# Side-chain swaps in a nanobody against a bacterial Sel1 repeat family protein

The target was a bacterial Sel1 repeat family protein, or possibly one domain of it: MDAYKRGDYQAAVREWRPLAAQGNARAQLNLGSMYIQGLGVAQSDAEAVKWYRKSAEQGNAKAQYNLGRVYADDHGVAQSDTEAVKWYRMAAE

The starting nanobody, numbered sequentially like the target, was: QVQLVESGGGLVQAGGSLRLSCAASGFTSPILAMYWYRQAPGKEREWVAAIIIKHGYTEYADSVKGRFTISRDNAKNTVYLQMNSLKPEDTAVYYCYVVSNGMYWGQGTQVTVSA

All structures and changes in binding described here were predicted by computation, and none was observed experimentally.

## The binding loops and the target's helices

The first mutant was K54R+E59Y+Y97D. In the starting binder, K54 formed a salt bridge with target D73, E59 lay against target V85, and Y97 touched target A92 and hydrogen-bonded to the backbone of target Y88. Predicted affinity decreased sharply, and the starting sequence remained the working design. No reliable complex emerged. An aspartate beside the nonpolar A92 may have been costly, but the swaps could not be separated.

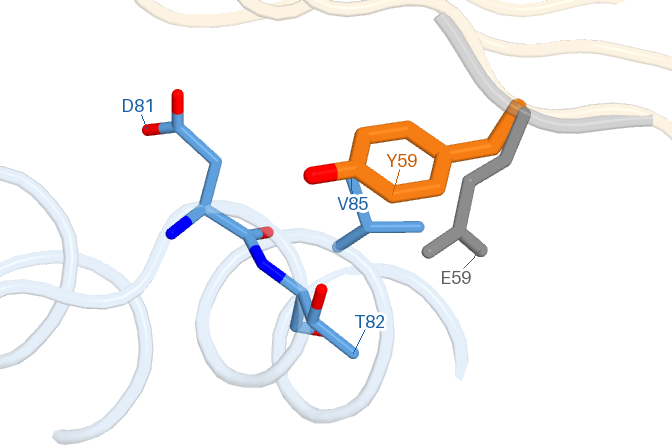
E59Y, laid onto the earlier design's pose near target D81, T82 and V85, with the old side chain in gray, the new one in orange and target residues in blue. Throughout, dashed lines are the polar contacts of just the one model drawn; the text counts only contacts that most of the models share.

A33V+Y35W+Y57H changed the residues around target V85. Binder A33 touched target Y88, while Y35 rested on target V85, Y88 and R89 and hydrogen-bonded to the V85 backbone. Binder Y57 met target D81, T82 and V85, with a hydrogen bond to T82. The combination was predicted to be damaging and was dropped. Its placement was uncertain, though enlarging two neighbouring CDR1 side chains could have crowded the helix.

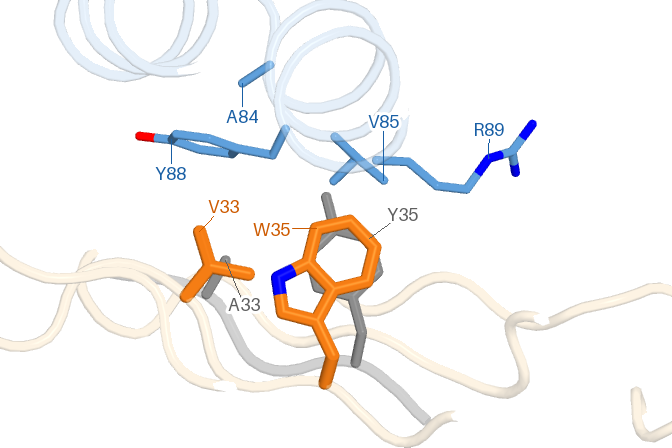
Y35W and A33V beside target A84, V85, Y88 and R89.

Y57R altered only the CDR2 tyrosine that spanned target D81, T82 and V85. This swap was expected to hurt and was not kept. The arginine retained the D81 contact and the T82 hydrogen bond but left V85, while binder E59 gained a hydrogen bond to T82. A long, flexible side chain may have suited the site less well than a ring, although the contacts did not establish the cause.

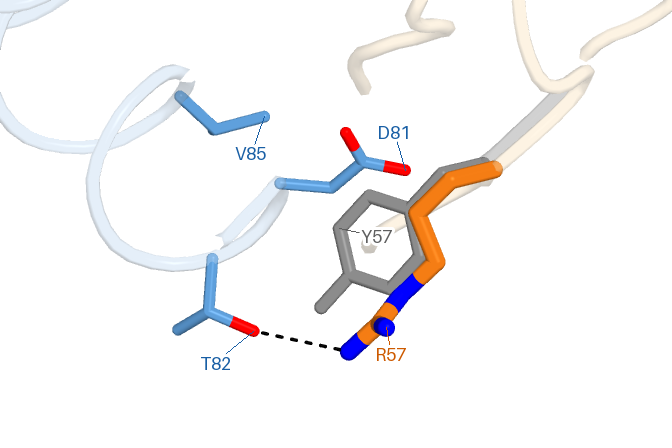
Y57R beside target D81, T82 and V85.

In CDR3, S100D replaced a serine whose backbone hydrogen-bonded to target Y65. Predicted affinity decreased, so the serine stayed. The backbone bond survived, but binder Y35 lost its packing against target V85. The added charge had no evident partner, and the local contacts did not explain the more distant loss.

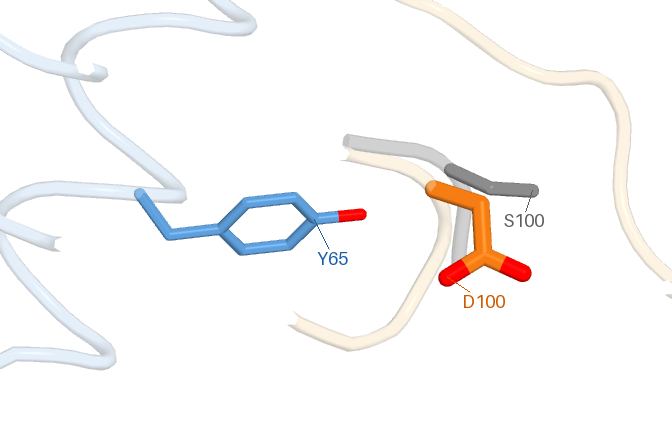
S100D beside target Y65.

L32I+Y35A+Y57N combined a swap at the leucine touching target R69 with swaps at both tyrosines flanking target V85. The mutant was predicted to be severely damaging and was discarded. The binder could not be placed with confidence. Removing both rings probably left much of the helix surface uncovered, though L32I may also have contributed.

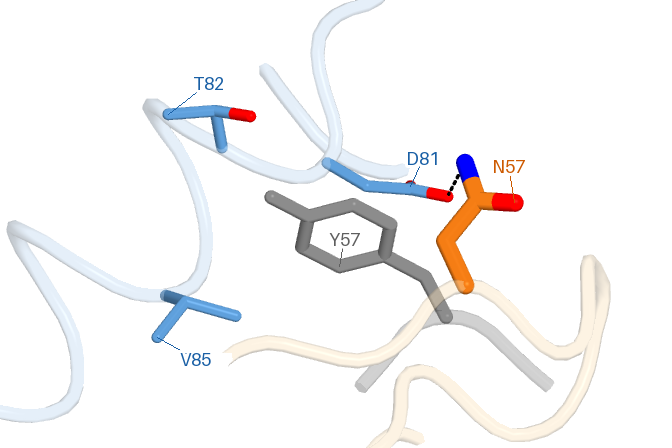
Y57N beside target D81, T82 and V85.

H55K+Y57N concerned the CDR2 residues around target D81. Binder H55 touched target Q79 and hydrogen-bonded to D81, and Y57 reached from D81 to T82 and V85. The pair was expected to hurt and was set aside. With no dependable structure, either swap could have been responsible, but a positive charge near D81 was evidently not enough to make the pair favorable.

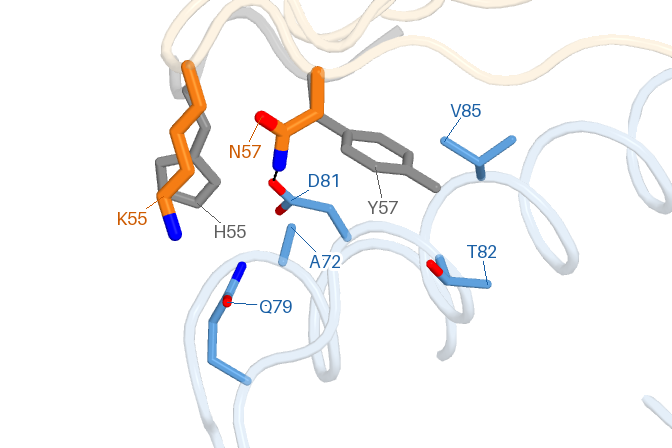
Y57N and H55K near target Q79, D81, T82 and V85.

## The edges of the interface

M103Y replaced a CDR3 methionine lying against target Y65 and A91. Predicted affinity decreased, and methionine was retained. The binding geometry was unresolved; a broad, rigid ring may have fitted poorly where an aliphatic chain had sat.

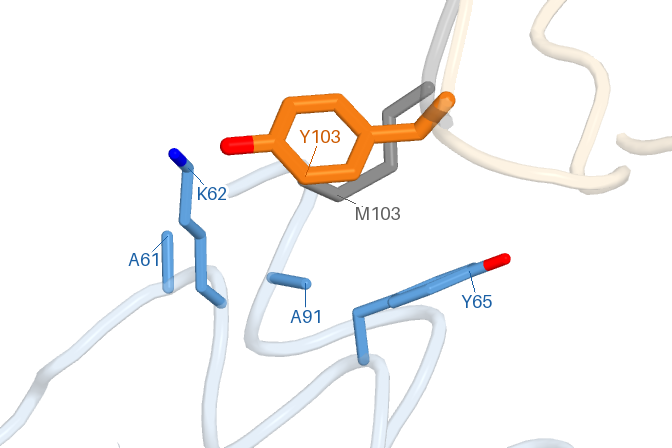
M103Y among target A61, K62, Y65 and A91.

K54A+H55R changed both the lysine paired with target D73 and the histidine at target Q79 and D81. It was predicted to be tolerated, with no clear gain, and the working design stood. Binder A54 had no lasting contact, but R55 formed a salt bridge with D81 and a hydrogen bond to the backbone of target A72. Binder Y97 also gained a bond to the backbone of target A92. The new salt bridge may have offset the lost one.

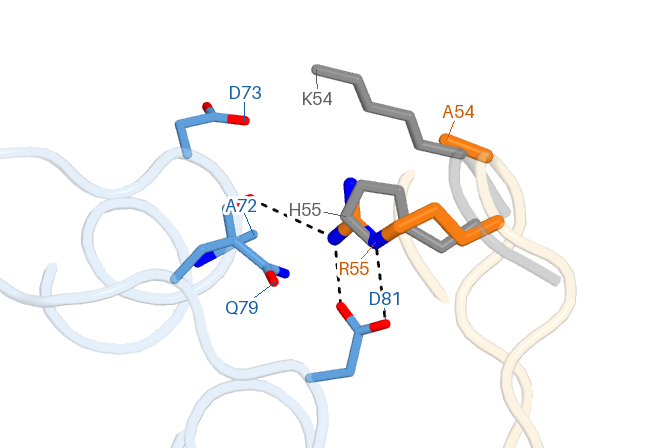
H55R and K54A near target A72, D73, Q79 and D81.

S29G removed the side chain of a CDR1 serine that made no persistent contact with the target. Predicted affinity was essentially unchanged, and the swap was not adopted. Glycine likewise stayed clear of the target, which probably explained the indifference, although the bond from binder Y97 to the target A92 backbone appeared again.

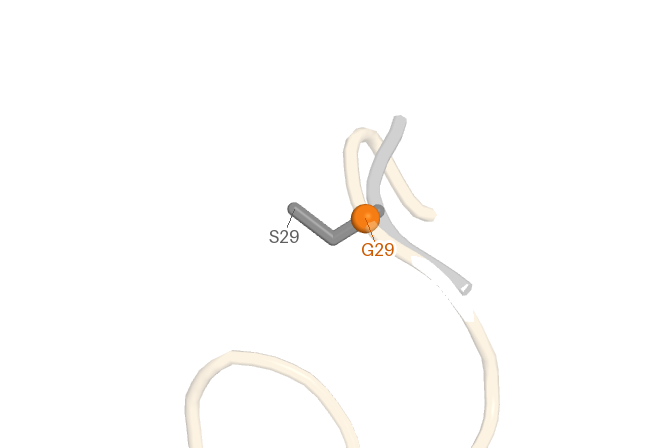
S29G, with no target residue close enough to be drawn.

Y97Q replaced the tyrosine that covered target A92 and bonded to the backbone of target Y88. The swap was predicted to be damaging and was rejected. No trustworthy arrangement was obtained. Glutamine can form hydrogen bonds, but it probably offered too little nonpolar surface to the alanine.

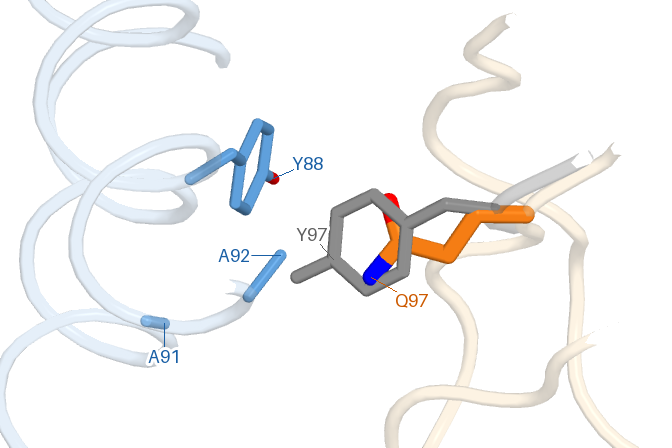
Y97Q beside target Y88, A91 and A92.

## CDR1, CDR2 and the surface from target D81 to A92

A33K+Y35V+H55L altered the alanine against target Y88, the tyrosine across target V85, Y88 and R89, and the histidine bonded to target D81. This mutant was expected to hurt greatly and went no further. Its complex was too uncertain to interpret, but each swap had a plausible cost: a long, charged chain in a small space, a missing ring, and a nonpolar group facing an acid.

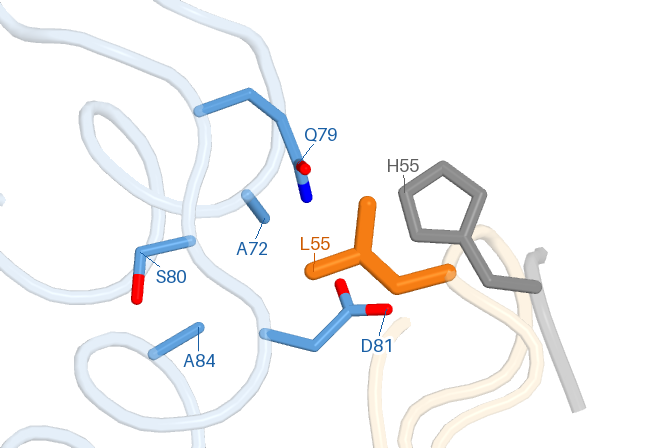
H55L, laid onto the earlier design's pose near target A72, Q79 and D81.

S29F+Y57H changed the serine that lacked a steady partner and the tyrosine on target D81, T82 and V85. Predicted affinity increased, and this mutant became the working design. Binder F29 grazed target Y65 and R69, while H57 kept only the D81 contact. Binder E59 took over hydrogen bonding to T82, and Y97 bonded to the target A92 backbone. The phenylalanine may have added useful surface, but neither swap was tested alone. Histidine gave up V85 just as arginine had, so that loss was probably not the whole explanation for Y57R.

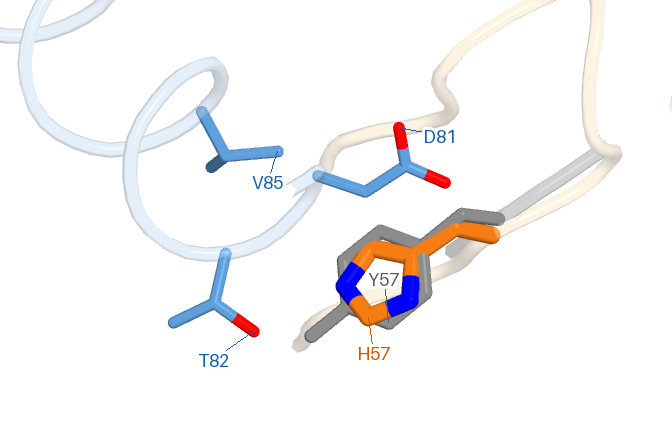
Y57H beside target D81, T82 and V85.

On this background, Y35Q+I52K+H57Q replaced the tyrosine over target V85, Y88 and R89, the isoleucine against target D81, V85 and Y88, and the histidine at D81. Predicted affinity decreased steeply, and the mutant was abandoned. No credible binding mode remained. Surrounding V85 and Y88 with polar or charged groups probably disrupted the hydrophobic centre of the interface.

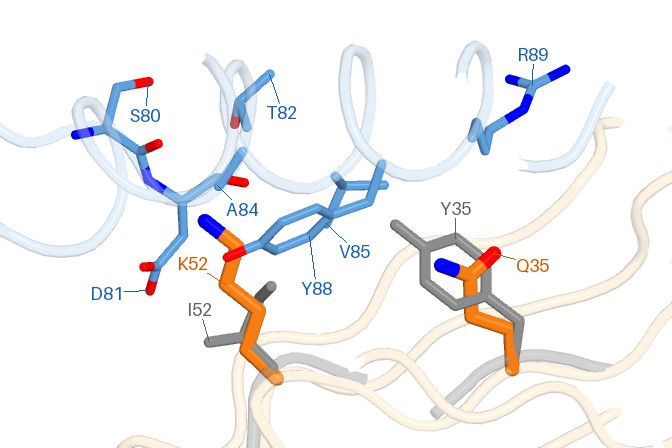
I52K and Y35Q, laid onto the earlier design's pose near target D81, V85, Y88 and R89.

In F29L+Y97H+N101H, the original F29 lightly touched target Y65 and R69, and N101 brushed Y65. Binder Y97 lay on target A92 and bonded to the backbones of Y88 and A92. The swaps were together expected to hurt and were not retained. L29 lost contact, H101 still only brushed Y65, and H97 stayed on A92 without either hydrogen bond. Binder H55 gained a bond to target Q79, but binder Y35, Y37 and M103 lost packing against target V85, A92 and Y65, respectively. This suggested a general loosening that could not be assigned to one swap.

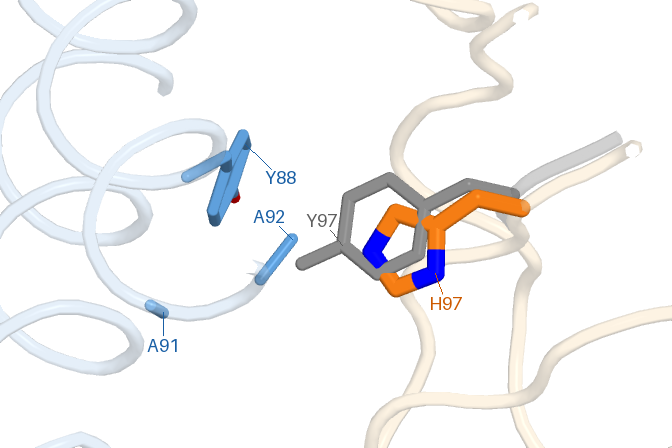
Y97H beside target Y88, A91 and A92.

Y35F removed just the hydroxyl that bonded to the backbone of target V85, from a ring resting on target V85, Y88 and R89. It was predicted to be advantageous and entered the working design. Phenylalanine preserved the packing, and binder H55 gained a hydrogen bond to target Q79. The ring therefore appeared to matter more than the hydroxyl, whose bond may not have repaid the cost of shielding it from water.

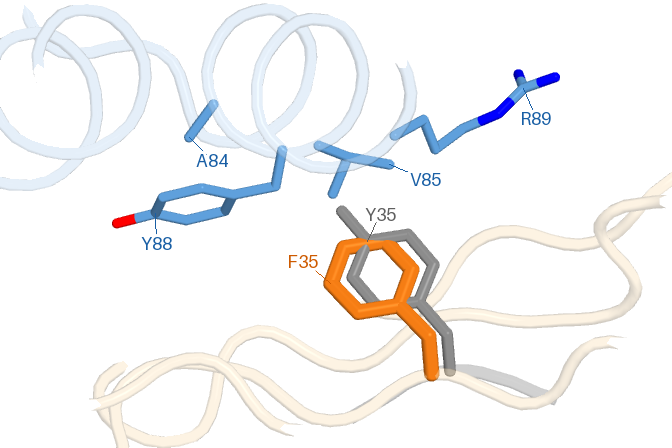
Y35F beside target A84, V85, Y88 and R89.

## CDR3, CDR2 and their helical contacts

G102W placed a large ring at a glycine that only skimmed target Y65. Predicted affinity hardly moved, and glycine was kept. The tryptophan lay against target K62, but this peripheral contact was perhaps too exposed to add much.

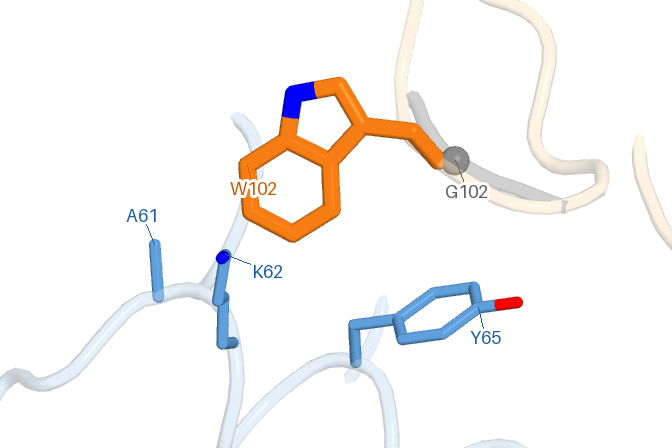
G102W near target A61, K62 and Y65.

M103L changed the methionine that now touched target A61, Y65 and A91. The swap was predicted to be tolerated without benefit, leaving the working design unaltered. Leucine retained only A91, which suggested that a moderately sized aliphatic side chain there was sufficient.

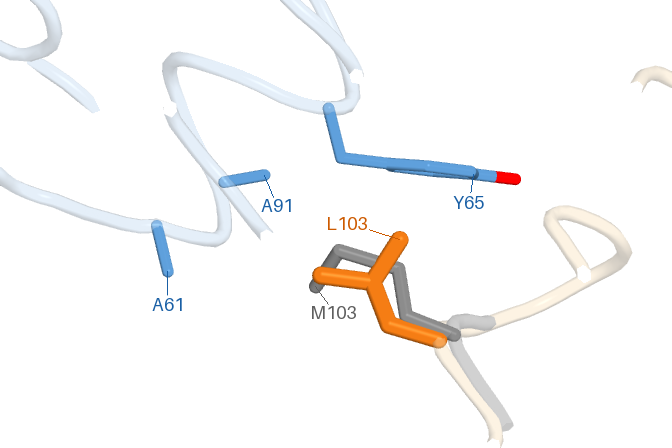
M103L near target A61, Y65 and A91.

I52P replaced the CDR2 isoleucine nestled against target D81, V85 and Y88. It was predicted to be damaging, and isoleucine remained. Proline touched D81 and V85 but not Y88, and binder F35 lost contact with V85. Its shorter reach and constrained backbone probably disturbed the central packing.

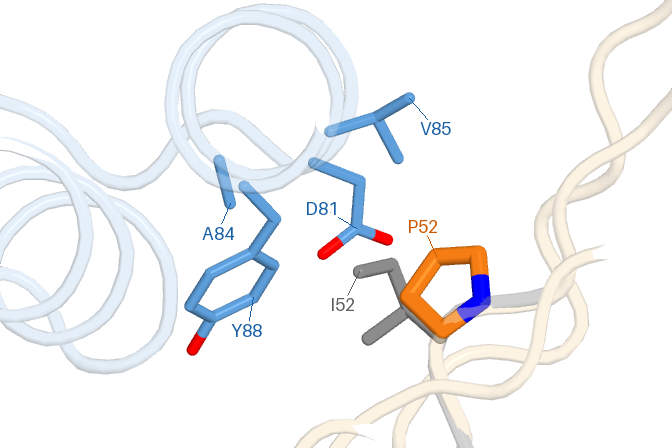
I52P beside target D81, A84, V85 and Y88.

H55R+Y97L+M103L changed the histidine bonded to target Q79 and D81, the tyrosine bonded to the backbones of target Y88 and A92, and the methionine on target A61, Y65 and A91. The combination was expected to help and became the working design. Binder R55 lay against Q79, formed a salt bridge with D81 and bonded to the target A72 backbone, this time with K54 still present. L97 only grazed A92 and binder Y37 no longer touched it, but L103 covered both A91 and A92. Having both salt bridges was a plausible source of the gain, although no swap could be credited individually. The tyrosine's hydrogen bonds were apparently dispensable in this setting.

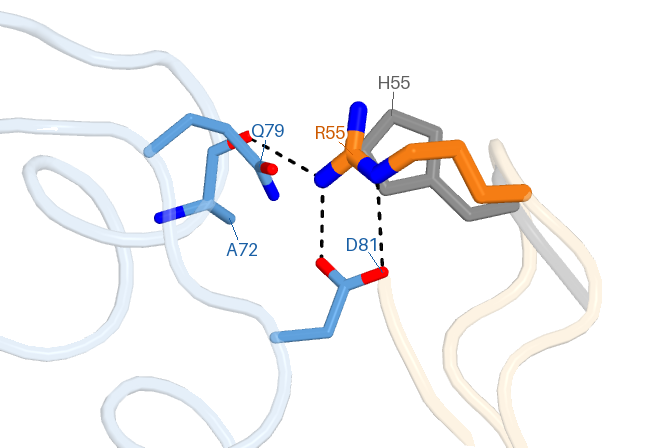
H55R beside target A72, Q79 and D81.

## What the target wants from a binder

The best design carried S29F+Y35F+H55R+Y57H+Y97L+M103L. Its complex was modelled with confidence, and its predicted affinity was far higher than that of the starting nanobody.

Its sequence was: QVQLVESGGGLVQAGGSLRLSCAASGFTFPILAMFWYRQAPGKEREWVAAIIIKRGHTEYADSVKGRFTISRDNAKNTVYLQMNSLKPEDTAVYYCLVVSNGLYWGQGTQVTVSA

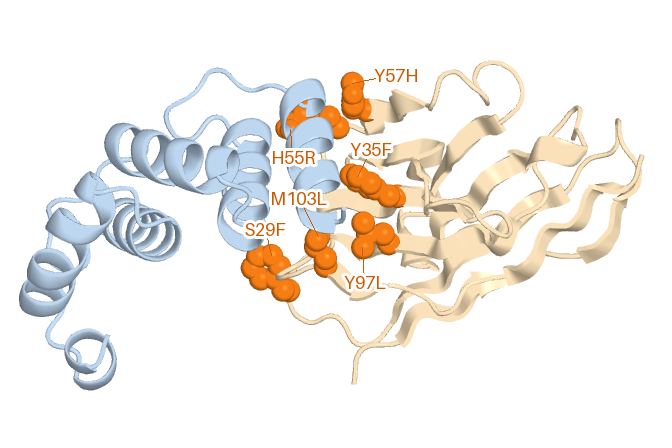
The whole final complex, with the target in pale blue, the binder in pale orange and side chains that differ from the start as orange spheres.

The predictions favored a nonpolar centre over target V85, Y88 and the side chain of R89, built from binder A33, F35, W47, A50, I52 and V99. Phenylalanine was preferred to tyrosine at binder position 35, and isoleucine to proline at 52. Mutants with smaller, larger or more polar residues at 35 all fared worse in the predictions, though each carried other swaps.

Around this centre, the favored design matched the target's polar groups. Binder K54 and R55 paired with target D73 and D81, H57 lay beside D81, and E59 and Y37 hydrogen-bonded to target T82 and E93, respectively. Binder F29 and L32 rested on target R69, and the S100 backbone bonded to target Y65. Near target A91 and A92, the predictions accepted tyrosine or, in combination, leucine at binder position 97, and methionine or leucine at 103.

The predictions argued against glutamine at binder position 97 and, less directly, aspartate or histidine there. They also disfavored arginine at 57, aspartate at 100 and tyrosine at 103, while added bulk at 102 brought no computed benefit.